# Fitting an antibody to a Moonvirus DUF4031 protein

An isoleucine in a surface loop sits at the heart of this site, flanked by helices that mix charged and greasy side chains. It belongs to our target, a DUF4031 domain-containing protein from Moonvirus. The binder is an antibody Fv with a heavy chain (HC) and a light chain (LC). All structures and binding effects here are computed rather than measured, and may be mistaken.

Target: MTVYVDVLMNHGWKMRGHQVKNCHMFSDNIDELHAMAESIGMKRSWFQDKRVPHYDLRDIRRKKAVELGAIEVSRKEAVLLWRKFFLR

Starting design: VH: EVKLQESGPSLVKPSQTLSLTCSVTGDSSTSNHVSWIRQFPGNRLEYMGFVFSLGFARYNPSLKSRISITRDTSKNQYYLDLNSVTTEDTAVYYCANRVLPYWGQGTTVTVSS VL: DIELTQSPATLSVTPGNSVSISCRASQSVSISGVTHSLFWYQQKSHESPRLLIKYANELLSGIPSRFSGSGSGTDFTLSINSVETEDLAVYFCQQRRINRYTFGGGTKLEIK

Folding the sequences together gives this model.
Amino acid sequence: MTVYVDVLMNHGWKMRGHQVKNCHMFSDNIDELHAMAESIGMKRSWFQDKRVPHYDLRDIRRKKAVELGAIEVSRKEAVLLWRKFFLR
Amino acid sequence: EVKLQESGPSLVKPSQTLSLTCSVTGDSSTSNHVSWIRQFPGNRLEYMGFVFSLGFARYNPSLKSRISITRDTSKNQYYLDLNSVTTEDTAVYYCANRVLPYWGQGTTVTVSS
Amino acid sequence: DIELTQSPATLSVTPGNSVSISCRASQSVSISGVTHSLFWYQQKSHESPRLLIKYANELLSGIPSRFSGSGSGTDFTLSINSVETEDLAVYFCQQRRINRYTFGGGTKLEIK
Repeated sequence: MTVYVDVLMNHGWKMRGHQVKNCHMFSDNIDELHAMAESIGMKRSWFQDKRVPHYDLRDIRRKKAVELGAIEVSRKEAVLLWRKFFLR
Repeated sequence: EVKLQESGPSLVKPSQTLSLTCSVTGDSSTSNHVSWIRQFPGNRLEYMGFVFSLGFARYNPSLKSRISITRDTSKNQYYLDLNSVTTEDTAVYYCANRVLPYWGQGTTVTVSS
Repeated sequence: DIELTQSPATLSVTPGNSVSISCRASQSVSISGVTHSLFWYQQKSHESPRLLIKYANELLSGIPSRFSGSGSGTDFTLSINSVETEDLAVYFCQQRRINRYTFGGGTKLEIK
């Protein structure tokens, strides 16, 4: 199972007036991605079925994913993986 | 429970390539990612790197020109190659699970004429 | 890379007394305001390192409660309350921010 999480970043979303950071969780295997999401308590409806299929994670769920075996990648590494996995 | 075991030569001559194997048992091979760490005389630990999906690797910058870490997922084995060794590469070499708190017992490699 | 500086290099302590070991990072190892990618290891003679504390302050199951960790950002502390003779070891901090792991230089704890 190879699931990746990138860096927590400010994507413009706010909660109670504070900036909220999130990261992307993605995989080259969609079934493994959904299995990890379920294991960390995410709902299937939160899945972003886009050019880079992913879930958006906040700090606590990102930590849980890493503890269950997700691989942390930099933004540069994430872009390279996205090109490799999802570029047509 | 995951078990890791390092294997390879205990003595390597300067300028040669140090080649080590880490064999992993007791867990799913698709979720195991192995790091290589070495410990010099005097206790200093140095993270060497690991390999992840499809040939991407993370290496310590100080080793980047000399190091290669690869895997064979069908054998659940991970390989370390360190080129052009010197006596300064004398250390105990460990493989460790990237996520779980499992380390191999280590293998001592001496670089000497 | 993030350099980790441990101090002191050596401690000598009488059993029953408490000690603190410092780890300072050259840049922040925080993933968030509450999650810090800093880990503490114990290594006894002729053994592999043993993980004690994850994420700065989370004690692993089976580790004695006399061990604790604290800190944030760049400054972290491992504390041992009422040191026991079995605590003779070298202690290392490690950071794991973005899978480019580095270790501190180690602190040797000696028992008087």

Numbering runs sequentially along each chain, not by an antibody scheme, and residues without an HC or LC label are the target's. That isoleucine, Ile71, initially lies against HC His33, HC Phe52 and HC Arg98. Each round starts from the best design so far and is judged against it.

## CDR-H2 and the Lys84 helix

Q: In round 1, are HC F52L, HC F56I and LC S32K an upgrade for predicted binding?

A: No, they are a large predicted downgrade. Beforehand, HC Phe52 rests against Tyr4, Ile71, Val73 and Leu81, HC Phe56 covers Leu80, Leu81 and Lys84, and LC Ser32 hydrogen-bonds to Asp59. The variant cannot be placed reliably, and no single change can be blamed.

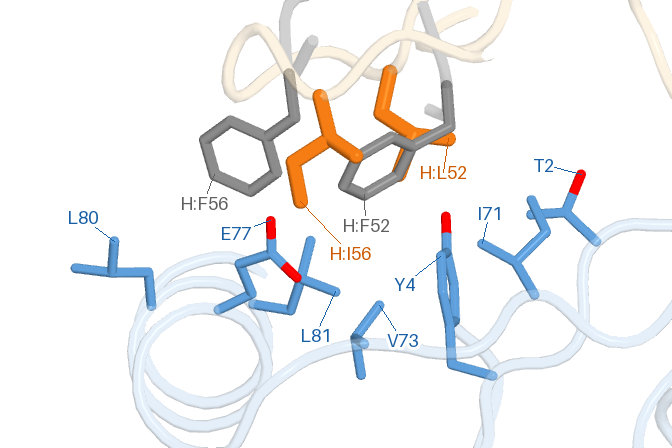
HC F52L and HC F56I near Tyr4, Ile71 and Leu81, with old side chains gray, new ones orange and target residues blue. Only one of the repeated predictions is pictured each time, with dashes for its possible hydrogen bonds; a bond that most other predictions lack is treated as absent in the text.

Q: Is round 2's HC G55D expected to improve, impair or maintain binding?

A: It is predicted to improve binding, and is kept. Glycine makes no lasting contact, whereas aspartate lies against Lys84 and forms a salt bridge. Pairing with that positive charge probably explains the gain.

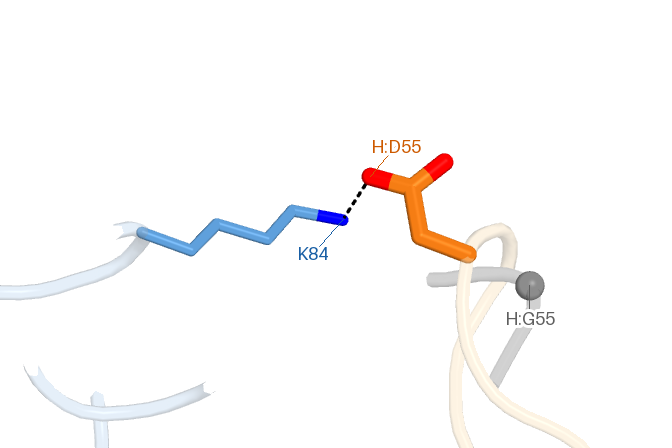
HC G55D beside Lys84.

Q: Would you expect round 3's HC F52I to destabilise the complex?

A: No, predicted stability stays about the same, and phenylalanine remains. The ring touches Tyr4, Ile71 and Leu81, while isoleucine reaches only Ile71. A smaller hydrophobic side chain apparently suffices.

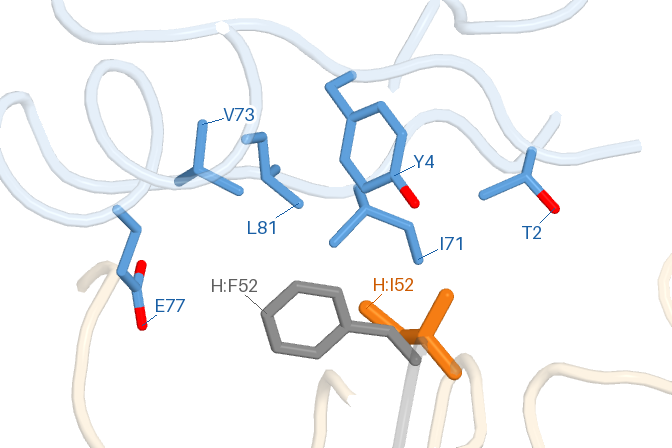
HC F52I among Tyr4, Ile71 and Leu81.

## Around the Asp59 to Glu67 helix

Q: What binding outcome do you expect from round 4's HC V99A and LC R96N?

A: Predicted binding is impaired, so both are dropped. In CDR-H3, HC Val99 leans on Glu67, which alanine merely grazes. LC position 96, in CDR-L3, hardly reaches Glu72 with either side chain. Lost packing is a plausible cause, though the changes are not separated.

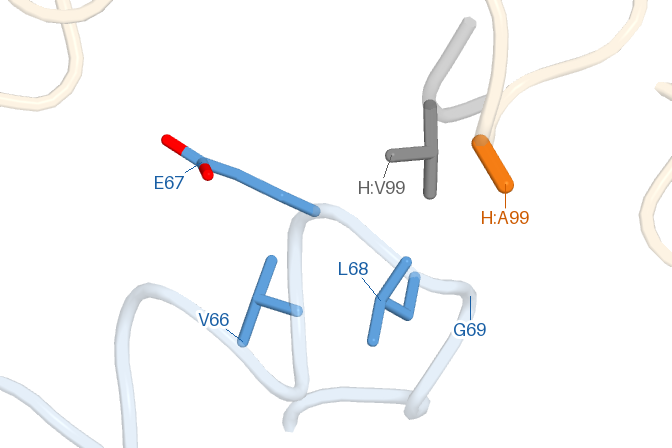
HC V99A near Glu67 and Gly69.

Q: Which way, if any, do round 5's HC D55Y, LC T35Y and LC E58W move modelled binding?

A: Sharply downward, in the prediction. Bulky aromatics replace the salt-bridge partners of Lys84 (HC Asp55) and Lys63 (LC Glu58), along with LC Thr35, which hydrogen-bonds to Asp59. Lost charge pairing or crowding could be responsible, but no dependable structure shows which.

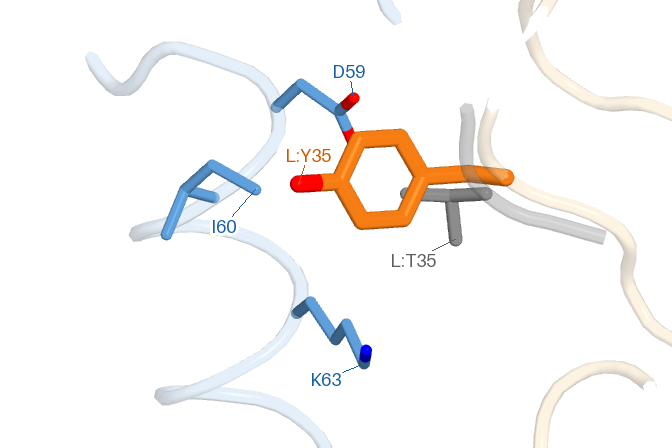
LC T35Y, overlaid on the earlier design's pose, near Asp59, Ile60 and Lys63.

Q: Is round 6's LC Y55V an upgrade over the best design so far?

A: No, it is a severe predicted downgrade. This CDR-L2 tyrosine lies across Lys63 and Glu67, a helical turn apart, and valine holds neither. The binder shifts, gaining CDR-H2 contacts with Tyr4, Val73 and Leu80 but losing the Lys84 salt bridge, HC Val99's packing and LC Ser32's hydrogen bond. The ring seems to help position the whole Fv.

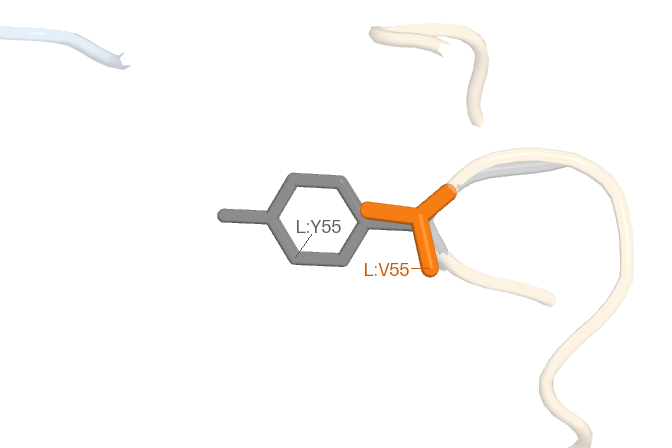
LC Y55V, with the old binder overlaid on the new pose and no target residue near enough to draw.

Q: Are round 7's HC R58K, HC V99R and LC Y55M expected to improve, impair or maintain binding?

A: They are predicted to impair it greatly, leaving no trustworthy placement. In CDR-H2, HC Arg58 bonds to both the Glu72 backbone and the Glu77 side chain, which lysine may struggle to match. The valine and tyrosine against Glu67 also go, so the cause is unresolved.

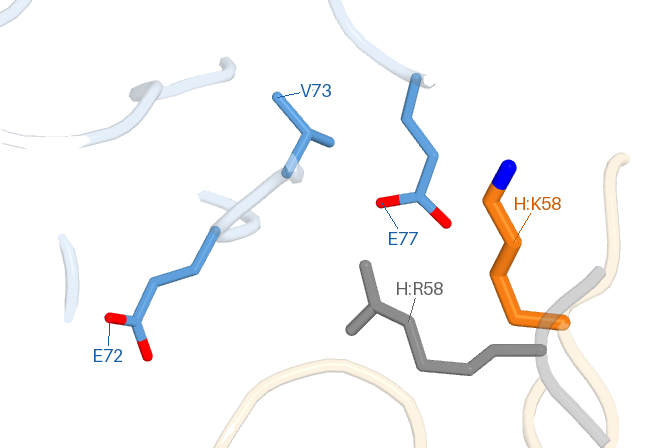
HC R58K, overlaid on the earlier design's pose, near Glu72, Val73 and Glu77.

## The CDR1 and CDR3 loops

Q: Would you expect round 8's HC L100K and LC S32A to destabilise the complex?

A: Yes, it is predicted to be far less stable, with no clear binding mode. HC Leu100 has no regular target contact, while alanine at LC position 32 lacks the hydroxyl that bonds to Asp59. That loss may matter, or lysine may disturb CDR-H3.

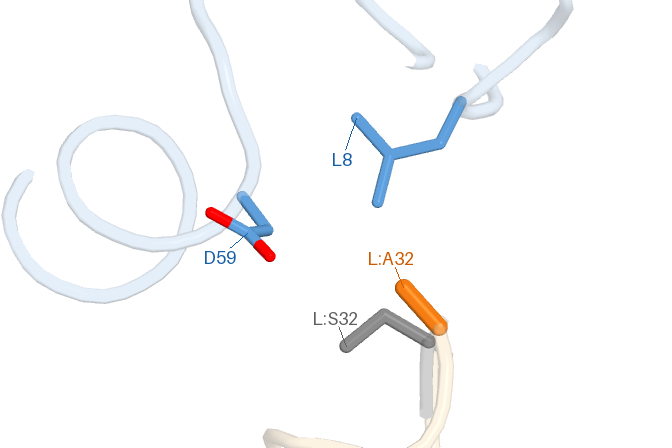
LC S32A near Leu8 and Asp59.

Q: What is the expected outcome of round 9's HC S31T and LC I98T?

A: Modelled binding is much impaired, and the variant's position is uncertain. HC Ser31 makes no persistent contact and LC Ile98 only brushes Ser74 and Glu77, so the contacts do not explain this result.

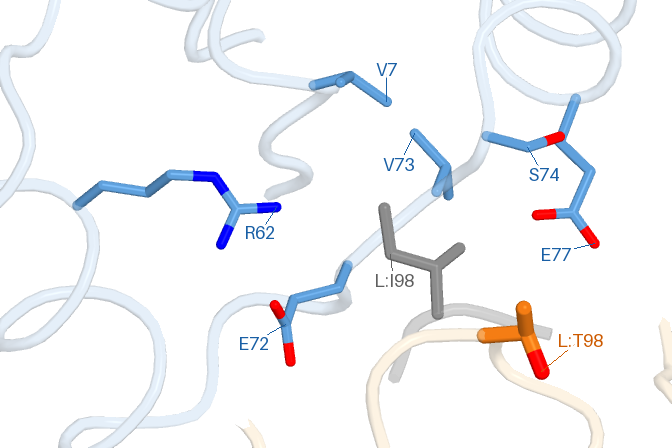
LC I98T near Val73, Ser74 and Glu77.

Q: In what direction, if any, do round 10's HC S29I, HC V99I and LC T35I move computed binding?

A: Predicted binding moves upward, and all three carry forward. LC Ile35 trades a hydrogen bond to Asp59 for packing against Asp59, Ile60 and Lys63. HC Ile99 keeps Glu67 and adds Gly69. HC Ile29 stays off the target, although neighbouring HC Thr30 now meets Leu68. Fuller nonpolar coverage of the helix may help, since even charged residues offer carbon stems to pack against.

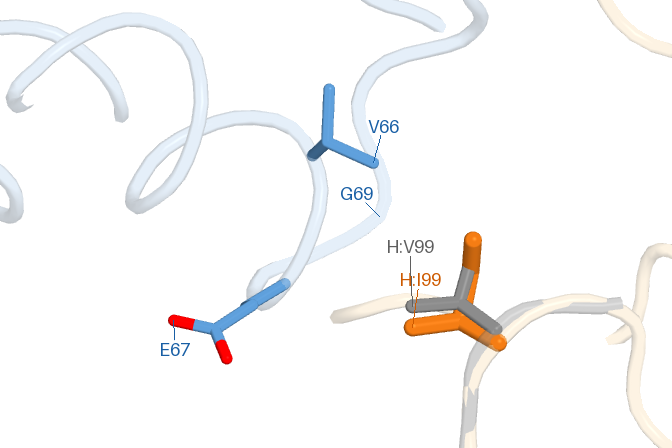
HC V99I near Val66, Glu67 and Gly69.

## The CDR2 loops

Q: Is round 11's HC S53N an upgrade?

A: No, it is a predicted sideways move, and serine stays. A glancing contact with Tyr4 gives way to one with Thr2. HC Thr30 leaves Leu68 and HC Arg98 loses a hydrogen bond to the Gly69 backbone, at little apparent cost.

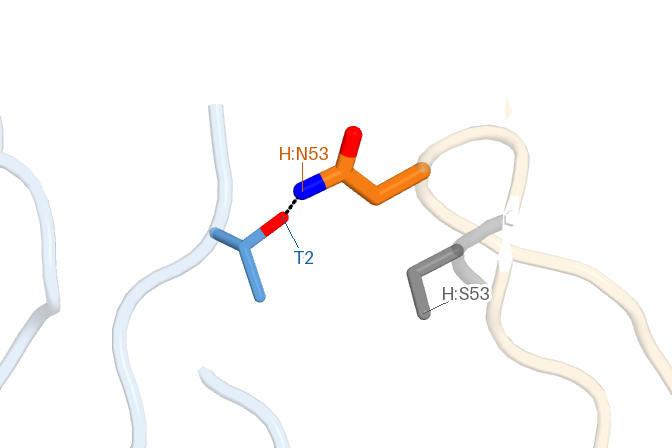
HC S53N near Thr2, with the old binder overlaid on the new pose.

Q: Is round 12's LC Y55L expected to improve, impair or maintain binding?

A: It is predicted to impair binding severely, and no convincing complex emerges. Leucine, like valine, seems a poor substitute for tyrosine over Lys63 and Glu67. Their long side chains may need a broad, flat partner rather than just a greasy one.

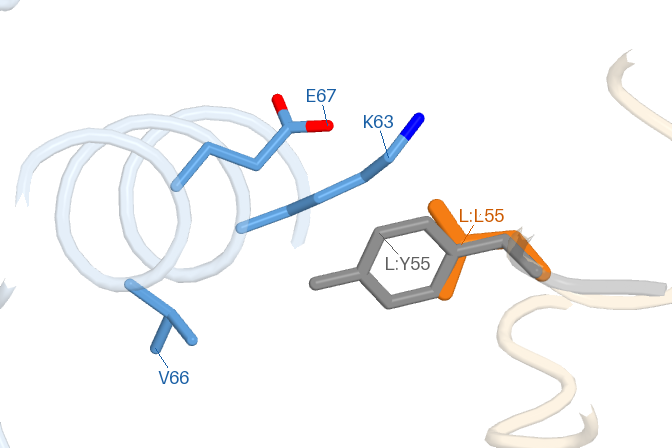
LC Y55L, overlaid on the earlier design's pose, near Lys63, Val66 and Glu67.

Q: Would you expect round 13's HC T30D, HC F52Y and HC D55Y to destabilise the complex?

A: Yes, strong destabilisation is predicted. HC Tyr52 retains Tyr4 and Ile71, but HC Asp30 loses Leu68, and HC Tyr55 touches Lys84 without pairing its charge. HC Ile99 and LC Ile98 also let go of Glu67 and Ser74, respectively. The missing salt bridge is a reasonable suspect given round 2, but it is not isolated here.

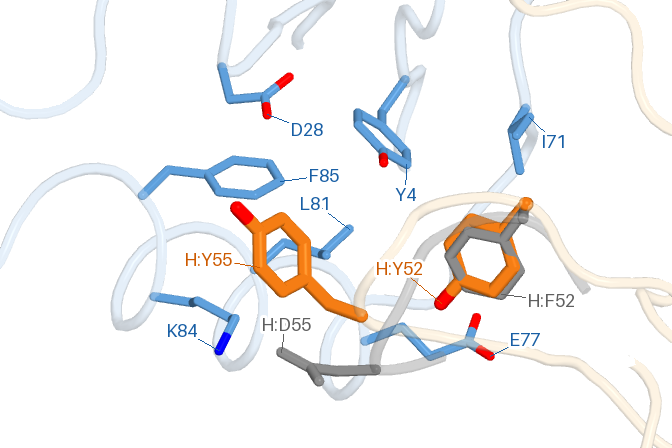
HC F52Y and HC D55Y near Tyr4, Ile71 and Lys84.

## CDR-L1 and the Leu8 edge

Q: What binding outcome do you expect from round 14's LC I31Y and LC I35T?

A: Computed binding is impaired. LC Ile31 only skims Leu8, Arg62 and Glu72, whereas tyrosine presses on Leu8 and hydrogen-bonds to Glu72. LC Thr35 regains its bond to Asp59 and keeps Lys63, but gives up Ile60. Packing by HC Thr30, HC Ile99 and LC Ile98 also disappears, and the added hydrogen bonds apparently do not compensate.

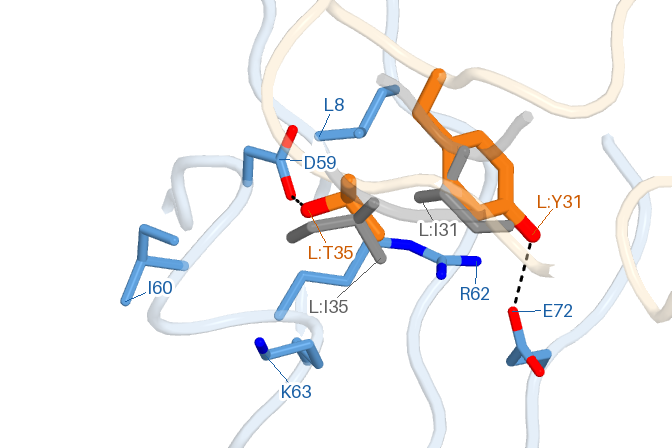
LC I31Y and LC I35T near Leu8, Asp59, Ile60 and Glu72.

Q: Which way, if any, do round 15's HC F52I and LC I31L move modelled binding?

A: Upward, by prediction, and both are kept. HC Ile52 leaves Ile71, nestles against Tyr4, Glu77 and Leu81, and makes a backbone hydrogen bond to Tyr4. LC Leu31 touches as lightly as its predecessor. Elsewhere, HC His33 gains Thr2 and HC Phe56 gains Glu77, while HC Thr30 loses Leu68. CDR-H2 may sit better, but HC F52I alone is neutral in round 3's earlier design, so neither change earns sole credit.

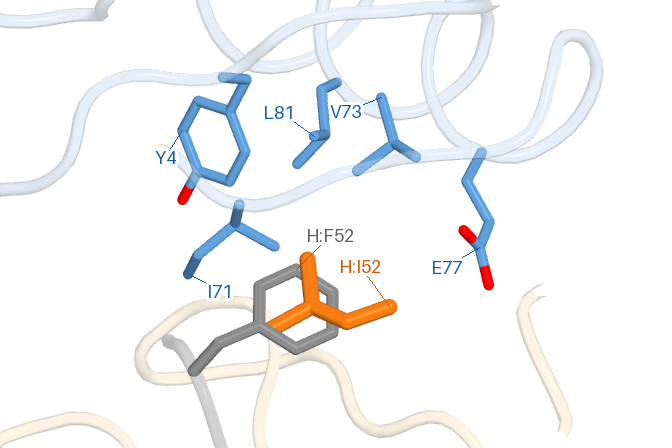
HC F52I among Tyr4, Ile71, Glu77 and Leu81.

Q: Is round 16's LC L31W an upgrade?

A: No, it is a steep predicted downgrade. Tryptophan turns faint contacts into packing against Leu8, Arg62 and Lys63. However, HC Arg98 loses its hydrogen bonds to the Gly69 and Ala70 backbone, and HC His33 moves from Thr2 to Gly69. Bulk at the edge may unseat the centre.

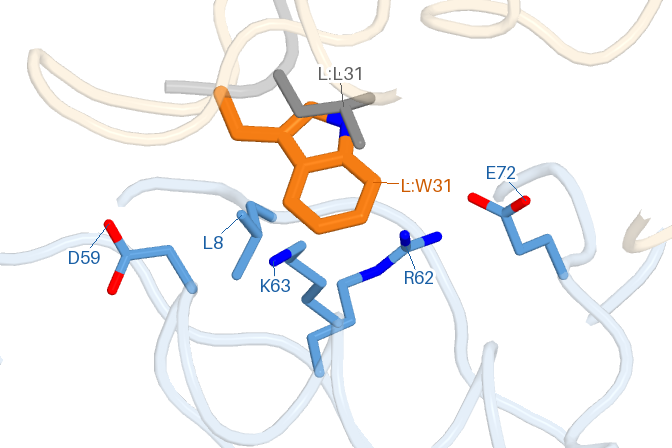
LC L31W near Leu8, Arg62 and Lys63.

## The whole interface

The best design overall comes from round 15 and carries HC S29I, HC F52I, HC G55D, HC V99I, LC I31L and LC T35I. It is predicted to bind far better than the start, with moderate confidence in the modelled interface.

Final design: VH: EVKLQESGPSLVKPSQTLSLTCSVTGDSITSNHVSWIRQFPGNRLEYMGFVISLDFARYNPSLKSRISITRDTSKNQYYLDLNSVTTEDTAVYYCANRILPYWGQGTTVTVSS VL: DIELTQSPATLSVTPGNSVSISCRASQSVSLSGVIHSLFWYQQKSHESPRLLIKYANELLSGIPSRFSGSGSGTDFTLSINSVETEDLAVYFCQQRRINRYTFGGGTKLEIK

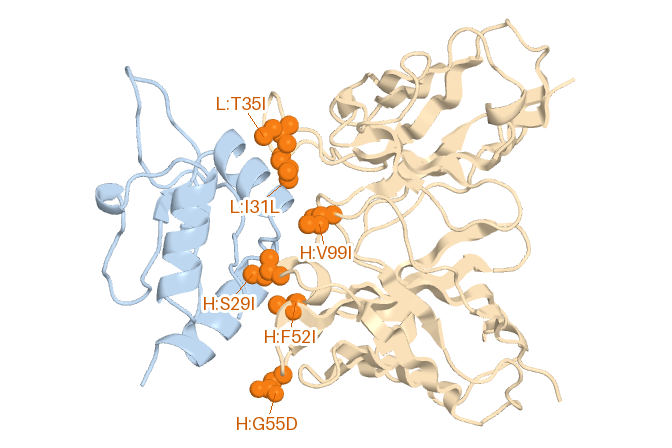
The final complex, with the target pale blue, the binder pale orange and side chains that differ from the start as orange spheres.

What does this target want? Along the Lys63 helix, the predictions favor tyrosine at LC 55 and, on evidence from combined changes, isoleucines at LC 35 and HC 99. Across the site, they favor aspartate at HC 55 facing Lys84 and a hydrophobic residue, isoleucine or phenylalanine, at HC 52.

The favored designs also retain HC Phe56 over Leu80 and Leu81, HC Arg58 and HC Arg98 gripping the backbone around Ile71, LC Ser32 at Asp59, LC Lys54 at Glu67 and LC Glu58 at Lys63, though none is tested alone. The predictions argue against aliphatic replacements for LC Tyr55, large aromatics at LC 31, and any new peripheral contact that costs a central one.